# Designing a nanobody against a Cytophagaceae TonB family C-terminal domain-containing protein

Target: MVPQRRNGAFPNARLALSISTLLIGLLMACSQRSLPTQSSQTDYQAAIDEEVFTVVEVPPGFPGGNAGLSSYLRENLRYPEAAIKAKVQGKVFVSFLVTKEGTIRNVAILKGFGYGINEEAIRLIQAMPNWIPGRQSGHPVNVKYNLVVPFDY

Starting nanobody (both chains numbered sequentially): QVQLQESGGGVVGPGGSLRLACAFSGRTDGIFLLAWFRQTPGEERDFVAAIDTYDGDRSYGDFVEGRFTITRDNAKNTVNLQMNFLKPEDTADYYCAAVAIETPFQFLYYWGQGTQVTVSS

Predicted structure:
């Protein structure tokens, strides 16, 4: 049962299906009534350009995929001396923004360690080459990415 | 897949305390962190606290300033957030989250439905 507040045109109950076949593409595609003018189309594109996505049709990726990322970490990780002395090992959980241009912004540690490990994780992420941006409805978009950085020596 | 259910939210005066609990069940292998986040209307979710499921190591958001403690009770399958010295700024919906590694280098969240905390005089 769907509680309904009366509005204008009430669609038929068979069209008020609770099915997830509501295509995102349909909602993103403007209807004939809302066909954008030049200004409206520019405003719509600007809003998409500023939006940050967490789930997308095509996720962003490191150049060369997981193999490229593995090689990058192996070749560039600098294990902090203090962490070696303290025998600290583990996984650092980092999030960051992959922009629609493939650049990295807003690096944040969700879970890490002391002894210089968090600082090294941030340096590693910020030193990465440009990523392949994510895509939604055929457009590159800003996507939040959640990365695991293993610290094992 | 893991299922999460929060409880313990409510209304408290400034300087008061609350204890939130998150019951987790279902598929739990592959869960590496259990965490709490909070959200006020119109804002993104803010990190509050996390506990590593392997070694029990804990981390906190800067705004916590030593006032909150995350703990895990393996016998009850809960992760708890003890919140002390509550301020009006702590008013938010609090969400439990499980952090799963899906590939060698990527993680994602499974979320509970949230519990409201209101701090008012």
């Amino acid at each position: 049962m769907v509680p309904q507040r009366r509005n204008g045109a009430f669609p038929n109950a068979r069209l008020a299906l609770s099915i997830s076949t509501l295509l995102i593409g349909l909602l993103m595609a403007c209807s004939q009534r809302s066909l954008p003018t030049q200004s409206s189309q520019t405003d719509y594109q600007a809003a998409i350009d500023e939006e940050v996505f967490t789930v997308v049709e095509v996720p962003p990726g490191f150049p060369g995929g997981n193999a490229g990322l593995s090689s990058y970490l192996r070749e560039n990780l600098r294990y902090p001396e203090a962490a070696i002395k303290a025998k600290v090992q583990g996984k650092v959980f980092v999030s960051f923004l992959v922009t629609k241009e493939g650049t990295i912004r807003n690096v944040a540690i969700l879970k890490g360690f002391g002894y210089g490990i968090n600082e090294e994780a941030i340096r590693l992420i910020q030193a990465m080459p440009n990523w392949i941006p994510g895509r939604q409805s055929g457009h590159p978009v800003n996507v939040k990415y959640n990365l695991v950085v293993p610290f094992d020596y | 897949q893991v299922q999460l259910q929060e409880s313990g939210g409510g209304v408290v005066g400034p300087g008061g305390s609350l204890r939130l609990a998150c019951a987790f069940s279902g598929r739990t292998d592959g869960i590496f962190l259990l965490a709490w986040f909070r959200q006020t209307p119109g804002e993104e979710r803010d990190f509050v606290a996390a506990i590593d499921t392997y070694d029990g190591d804990r981390s906190y958001g800067d705004f916590v300033e030593g006032r909150f403690t995350i703990t895990r009770d393996n016998a009850k399958n809960t992760v708890n957030l003890q919140m002390n010295f509550l301020k009006p700024e702590d008013t938010a919906d609090y969400y439990c989250a499980a952090v799963a590694i899906e590939t060698p280098f990527q993680f994602l969240y499974y979320w509970g439905q949230g519990t409201q905390v209101t701090v008012s005089s």

Every structure and effect on binding here is a computed prediction, presumably reasonable but never measured.

## Phenylalanine 107 to leucine

Can leucine replace this CDR3 ring? The variant is predicted to bind far worse. Phe107 packs against the target's Phe93, Val94, Leu110, Asn146, Leu147 and Val148, and shares a backbone hydrogen bond with Asn146. Leucine yields no reliable pose, perhaps because it cannot cover so broad a patch.

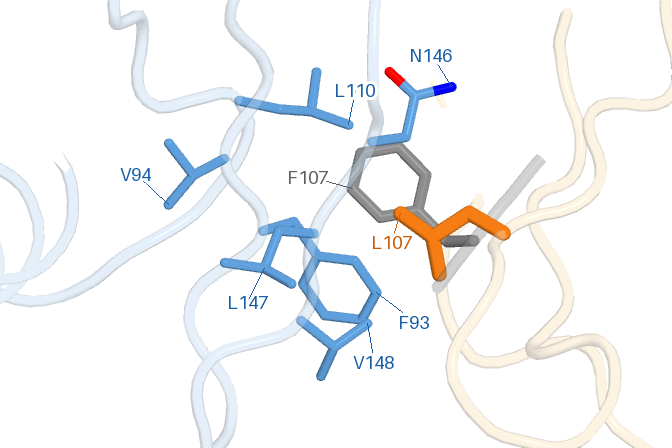
Phenylalanine 107 (gray) to leucine (orange), with target residues in blue, including Phe93, Leu110 and Val148. Throughout, dashed lines are the polar contacts of just the one model drawn; the description keeps to bonds found in a majority of the models.

## Isoleucine 101 to arginine

What does a positive charge do here in CDR3? The calculation strongly disfavors it. Ile101 rests on the target's Lys91, Phe93 and Val148, while the arginine variant cannot be placed confidently. A charge probably sits badly between hydrophobic side chains and a lysine.

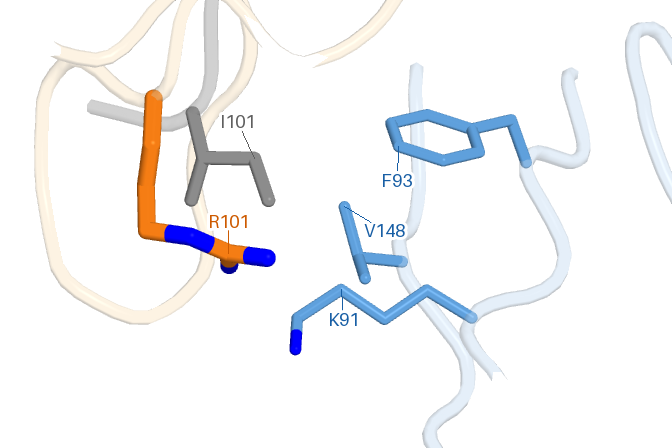
Isoleucine 101 to arginine, beside target Lys91, Phe93 and Val148.

## Aspartate 57 to tyrosine

What if a CDR2 acid becomes aromatic? This variant is predicted to bind better and becomes the best design so far. Asp57 forms a salt bridge with the target's Lys111, whereas tyrosine lies across Lys111, Gly112 and Phe113. The pose shifts, the nanobody's Asp55 picks up a salt bridge to Lys111, and its Phe32 leaves target Lys91. The gain may come from covering more surface while keeping the lysine paired.

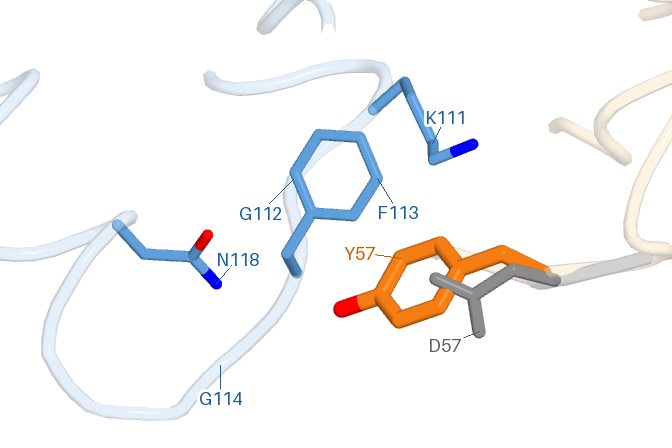
Aspartate 57 to tyrosine, with target Lys111, Gly112 and Phe113.

## Proline 104 to leucine

How does leucine compare with this CDR3 proline? We can expect a much weaker binder. Pro104 only grazes the target's Val148; leucine packs against it and adds a backbone hydrogen bond, while the nanobody's Tyr109 gains a hydrogen bond to target Asn146. These added contacts don't explain the loss. Proline's rigidity may help shape the loop.

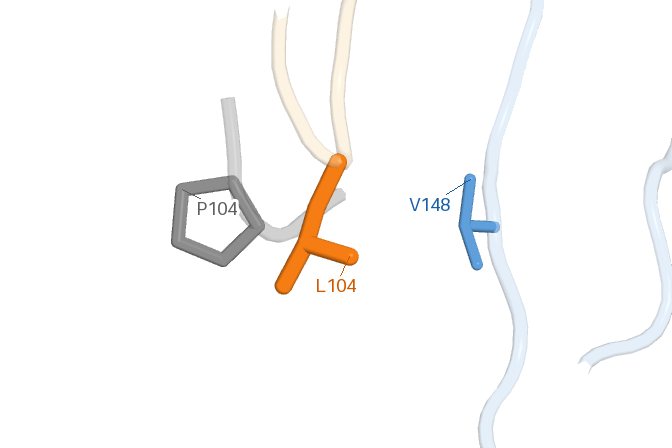
Proline 104 to leucine, next to target Val148.

## Tyrosine 57 to leucine

Can leucine do the tyrosine's job in CDR2? Predicted binding falls sharply. The pose moves, and where tyrosine covers the target's Lys111, Gly112 and Phe113, leucine makes no consistent contact. Hydrophobic character alone seems insufficient.

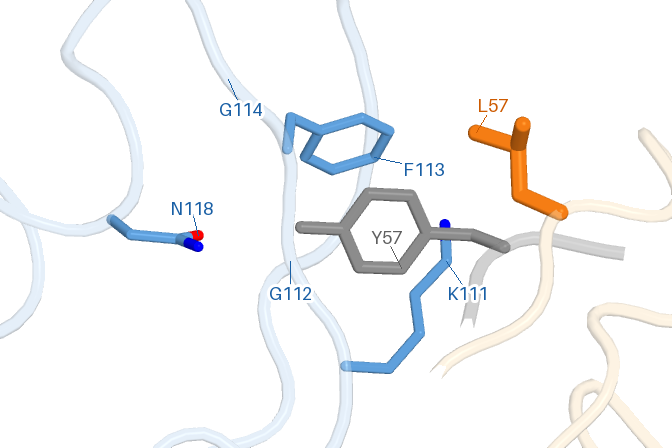
Tyrosine 57 to leucine, near target Lys111, Gly112 and Phe113.

## Tyrosine 57 to isoleucine

And leucine's isomer? It is predicted to bind about as well as tyrosine, which stays in the design. Despite a shifted pose, isoleucine keeps the target's Lys111 and Phe113, giving up Gly112. This suggests that lying against that loop matters more than having a ring.

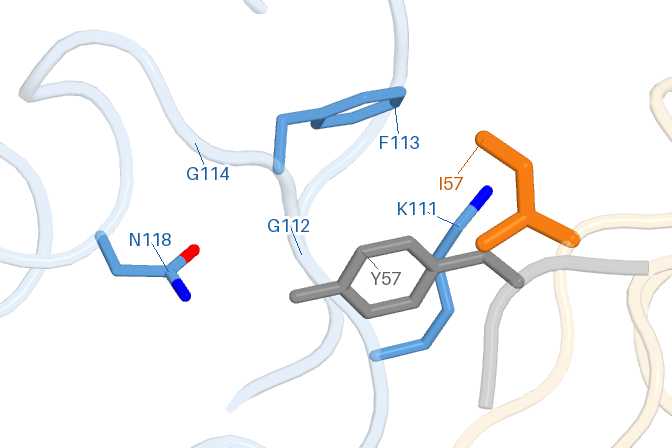
Tyrosine 57 to isoleucine, near target Lys111, Gly112 and Phe113.

## Phenylalanine 32 to isoleucine

How does a smaller hydrophobic residue fare in CDR1? The calculation favors it, and Ile32 joins Tyr57 in the best design so far. Both old and new side chains pack on the target's Phe93, and the nanobody's Tyr109 gains a hydrogen bond to target Asn146. That bond also appears in the disfavored Leu104 variant, so it may not be the whole explanation.

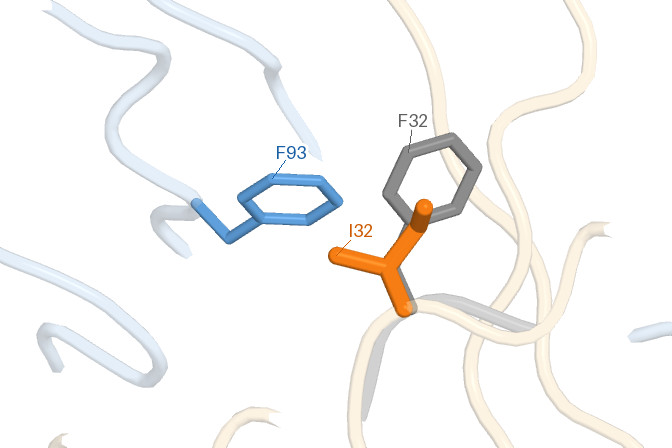
Phenylalanine 32 to isoleucine, against target Phe93.

## Phenylalanine 107 to leucine, with Ile32 and Tyr57

Does this mutation behave differently in the updated design? Again it is predicted to bind far worse. In a shifted pose, leucine touches the target's Phe93, Asn146 and Val148 but loses Val94, Leu110, Leu147 and the backbone hydrogen bond. The nanobody's Val99, Phe105 and Tyr109 also lose contact with target Phe93, Pro150 and Leu110, respectively. The ring appears to seat much of CDR3.

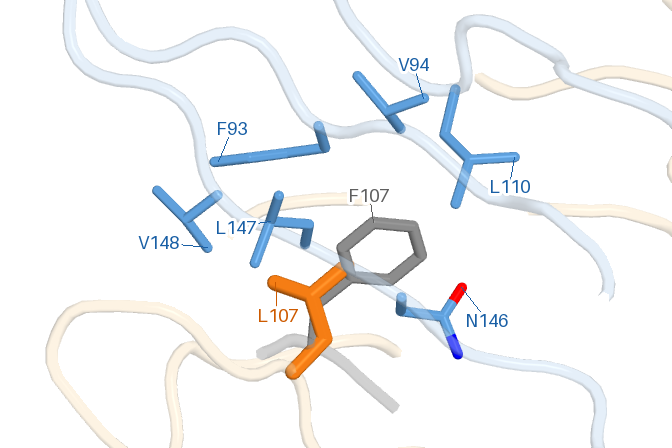
Phenylalanine 107 to leucine, among target Phe93, Val94, Leu110 and Asn146 to Val148.

## Tyrosine 109 to glutamate

Could an acid serve at this CDR3 position? The result is expected to be a far weaker binder. Tyr109 packs on the target's Leu110 and Asn146 and hydrogen-bonds to the latter. Glutamate gives no dependable pose; it could accept a hydrogen bond, but probably makes a poor neighbor for Leu110.

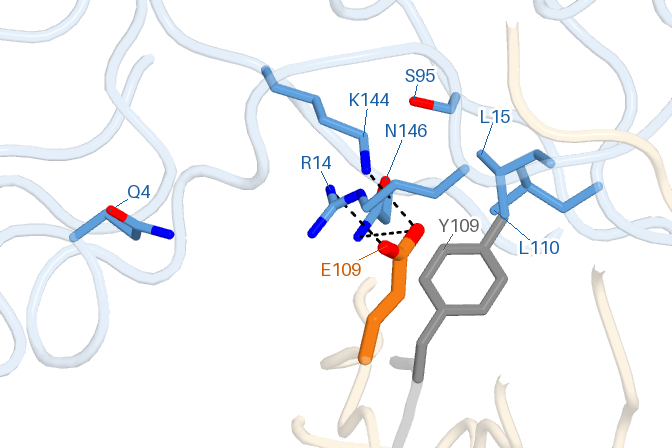
Tyrosine 109 to glutamate, with target Ser95, Leu110, Lys144 and Asn146.

## Tyrosine 109 to aspartate

What about a shorter acid? It too is heavily disfavored by the calculation, and the complex becomes uncertain. Aspartate likely lacks both the surface to cover the target's Leu110 and the reach to bond with Asn146.

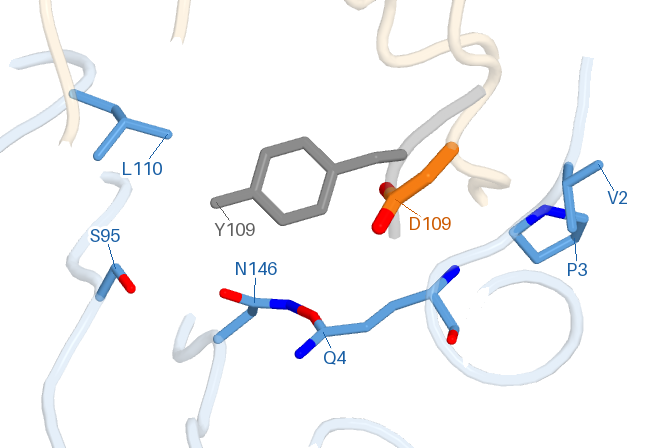
Tyrosine 109 to aspartate, with target Ser95, Leu110 and Asn146.

## Tyrosine 57 to aspartate

What happens when the original CDR2 residue returns? The variant is predicted to bind much worse. By now Tyr57 also hydrogen-bonds to the target's Asn118, besides covering Lys111 to Phe113, while aspartate merely brushes Lys111. As the pose shifts, the nanobody loses Asp55's salt bridge, Val99's contact with target Phe93 and Tyr109's bond to target Asn146. Position 57 seems to steady distant contacts too.

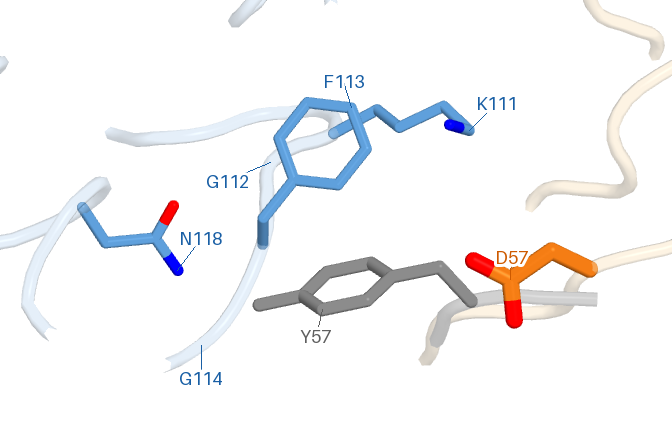
Tyrosine 57 to aspartate, near target Lys111, Phe113 and Asn118.

## Tyrosine 109 to phenylalanine

Is the ring enough without its hydroxyl? The calculation disfavors this by a wide margin and finds no convincing pose. Phenylalanine could in principle still cover the target's Leu110, so the hydroxyl, the likely partner of Asn146, appears important.

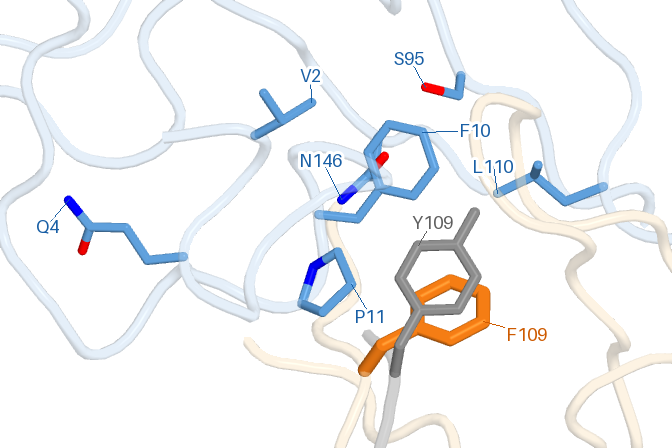
Tyrosine 109 to phenylalanine, with target Ser95, Leu110 and Asn146.

## Phenylalanine 105 to leucine

How does leucine do where CDR3 meets a target helix? It is expected to make a stronger binder, and Leu105 enters the best design so far. Like phenylalanine, it packs on the target's Leu69, Ser70, Leu73 and Pro150 and forms a backbone hydrogen bond with Val148. Only the Asn66 contact goes. The contacts offer no clear reason for the gain, though leucine may fit more easily against the helix's own leucines.

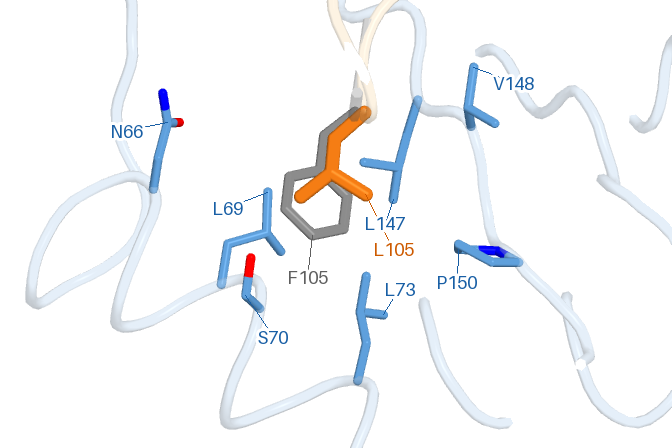
Phenylalanine 105 to leucine, with target Asn66, Leu69, Ser70, Leu73, Val148 and Pro150.

## Phenylalanine 107 to valine

Can a compact, branched residue fill this CDR3 site? Predicted binding is far worse, with no trustworthy pose. Valine is smaller even than leucine and presumably cannot span the target's Phe93, Leu110 and Val148 as the ring does.

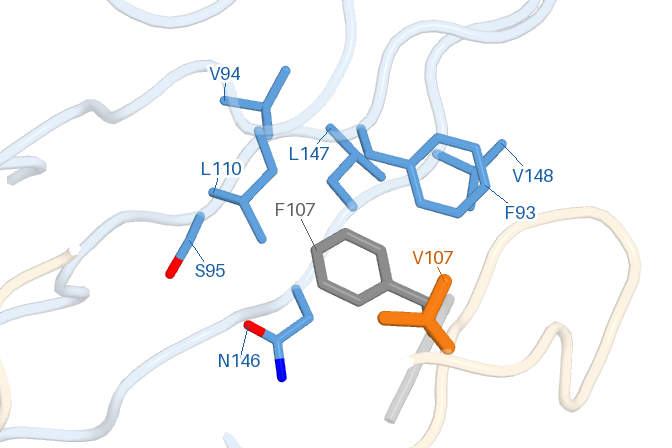
Phenylalanine 107 to valine, among target Phe93, Val94, Leu110 and Val148.

## Tyrosine 109 to threonine

Is a hydroxyl enough without the ring? This variant is expected to be a much weaker binder, and its position on the target is unresolved. Threonine is probably too short to cover the target's Leu110 and reach Asn146. Alongside the phenylalanine result, this suggests both parts of tyrosine matter.

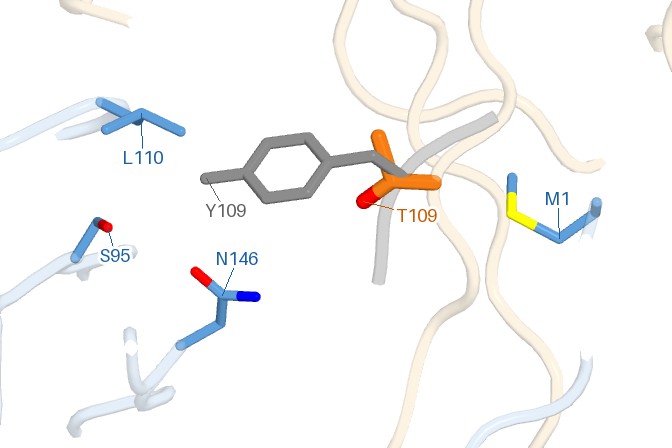
Tyrosine 109 to threonine, with target Ser95, Leu110 and Asn146.

## Tyrosine 109 to aspartate, with Leu105

Does the change at 105 alter how aspartate fares? The calculation still strongly disfavors it. No reliable pose emerges, so Leu105 apparently cannot make up for tyrosine's hold on the target's Leu110 and Asn146.

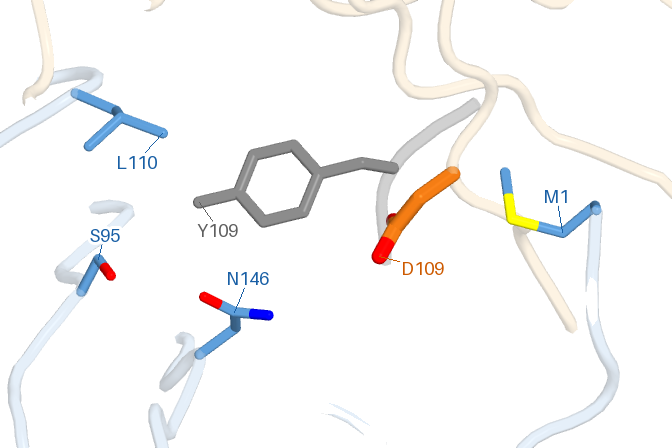
Tyrosine 109 to aspartate, shown with target Ser95, Leu110 and Asn146.

## Isoleucine 32 to methionine

What does a longer, flexible side chain do in CDR1? It is predicted to bind far worse. Ile32 sits on the target's Phe93, but the methionine variant adopts a different pose, with Met32 only skimming target Asn146. Since isoleucine also outperforms phenylalanine, a compact shape may suit this spot.

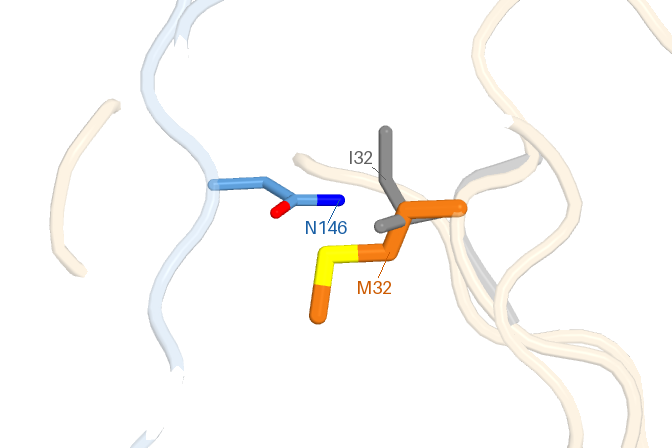
Isoleucine 32 to methionine, with target Asn146.

## Leucine 33 to isoleucine

Does it matter where the next CDR1 residue branches? The isomer is expected to be a far weaker binder. Leu33 touches the target's Phe93, Leu110 and Lys111, whereas isoleucine leaves the pose in doubt. Branching nearer the backbone may spoil that fit or disturb the loop.

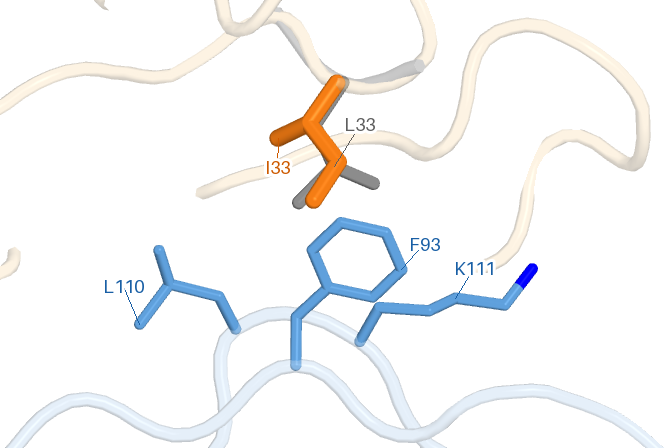
Leucine 33 to isoleucine, beside target Phe93, Leu110 and Lys111.

## The resulting design

The best design overall carries three mutations: phenylalanine 32 to isoleucine, aspartate 57 to tyrosine and phenylalanine 105 to leucine. It is predicted to bind far better than the starting nanobody, with a confidently modelled interface.

Final nanobody: QVQLQESGGGVVGPGGSLRLACAFSGRTDGIILLAWFRQTPGEERDFVAAIDTYDGYRSYGDFVEGRFTITRDNAKNTVNLQMNFLKPEDTADYYCAAVAIETPLQFLYYWGQGTQVTVSS

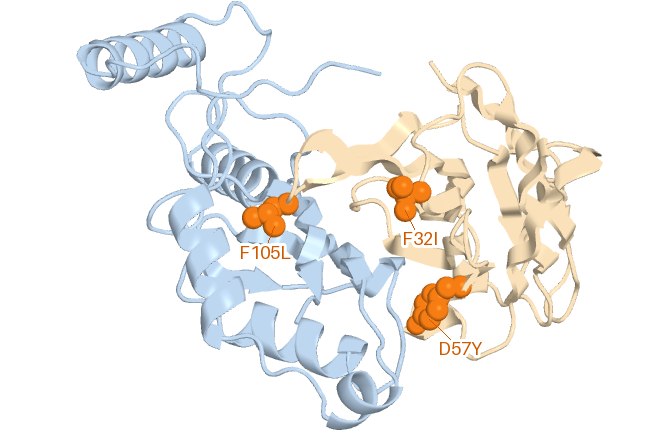
The final complex, with the target pale blue, the nanobody pale orange and its changed side chains as orange spheres.

## What this target wants from a binder

The predictions favor close hydrophobic cover of the target's strands around Phe93, Leu110 and Val148. On the nanobody, that means a broad ring at 107, a compact isoleucine at 32, leucine at 33 and hydrophobic residues at 99 and 101. They also favor tyrosine at 109, whose ring and hydroxyl suit target Leu110 and Asn146.

At the edges, leucine at 105 is preferred against the helix bearing target Leu69 and Leu73, with the CDR3 backbone bonding to target Asn146 and Val148. Position 57 does best with tyrosine or isoleucine along target Lys111 and Phe113, while the nanobody's Asp52 and Asp55 pair with that lysine.

The calculations advise against shrinking Phe107, replacing Tyr109, swapping Pro104 for leucine, or introducing arginine at 101, methionine at 32, isoleucine at 33, or leucine or aspartate at 57. Even isomers can differ sharply in predicted binding here, so side-chain shape deserves as much attention as hydrophobicity.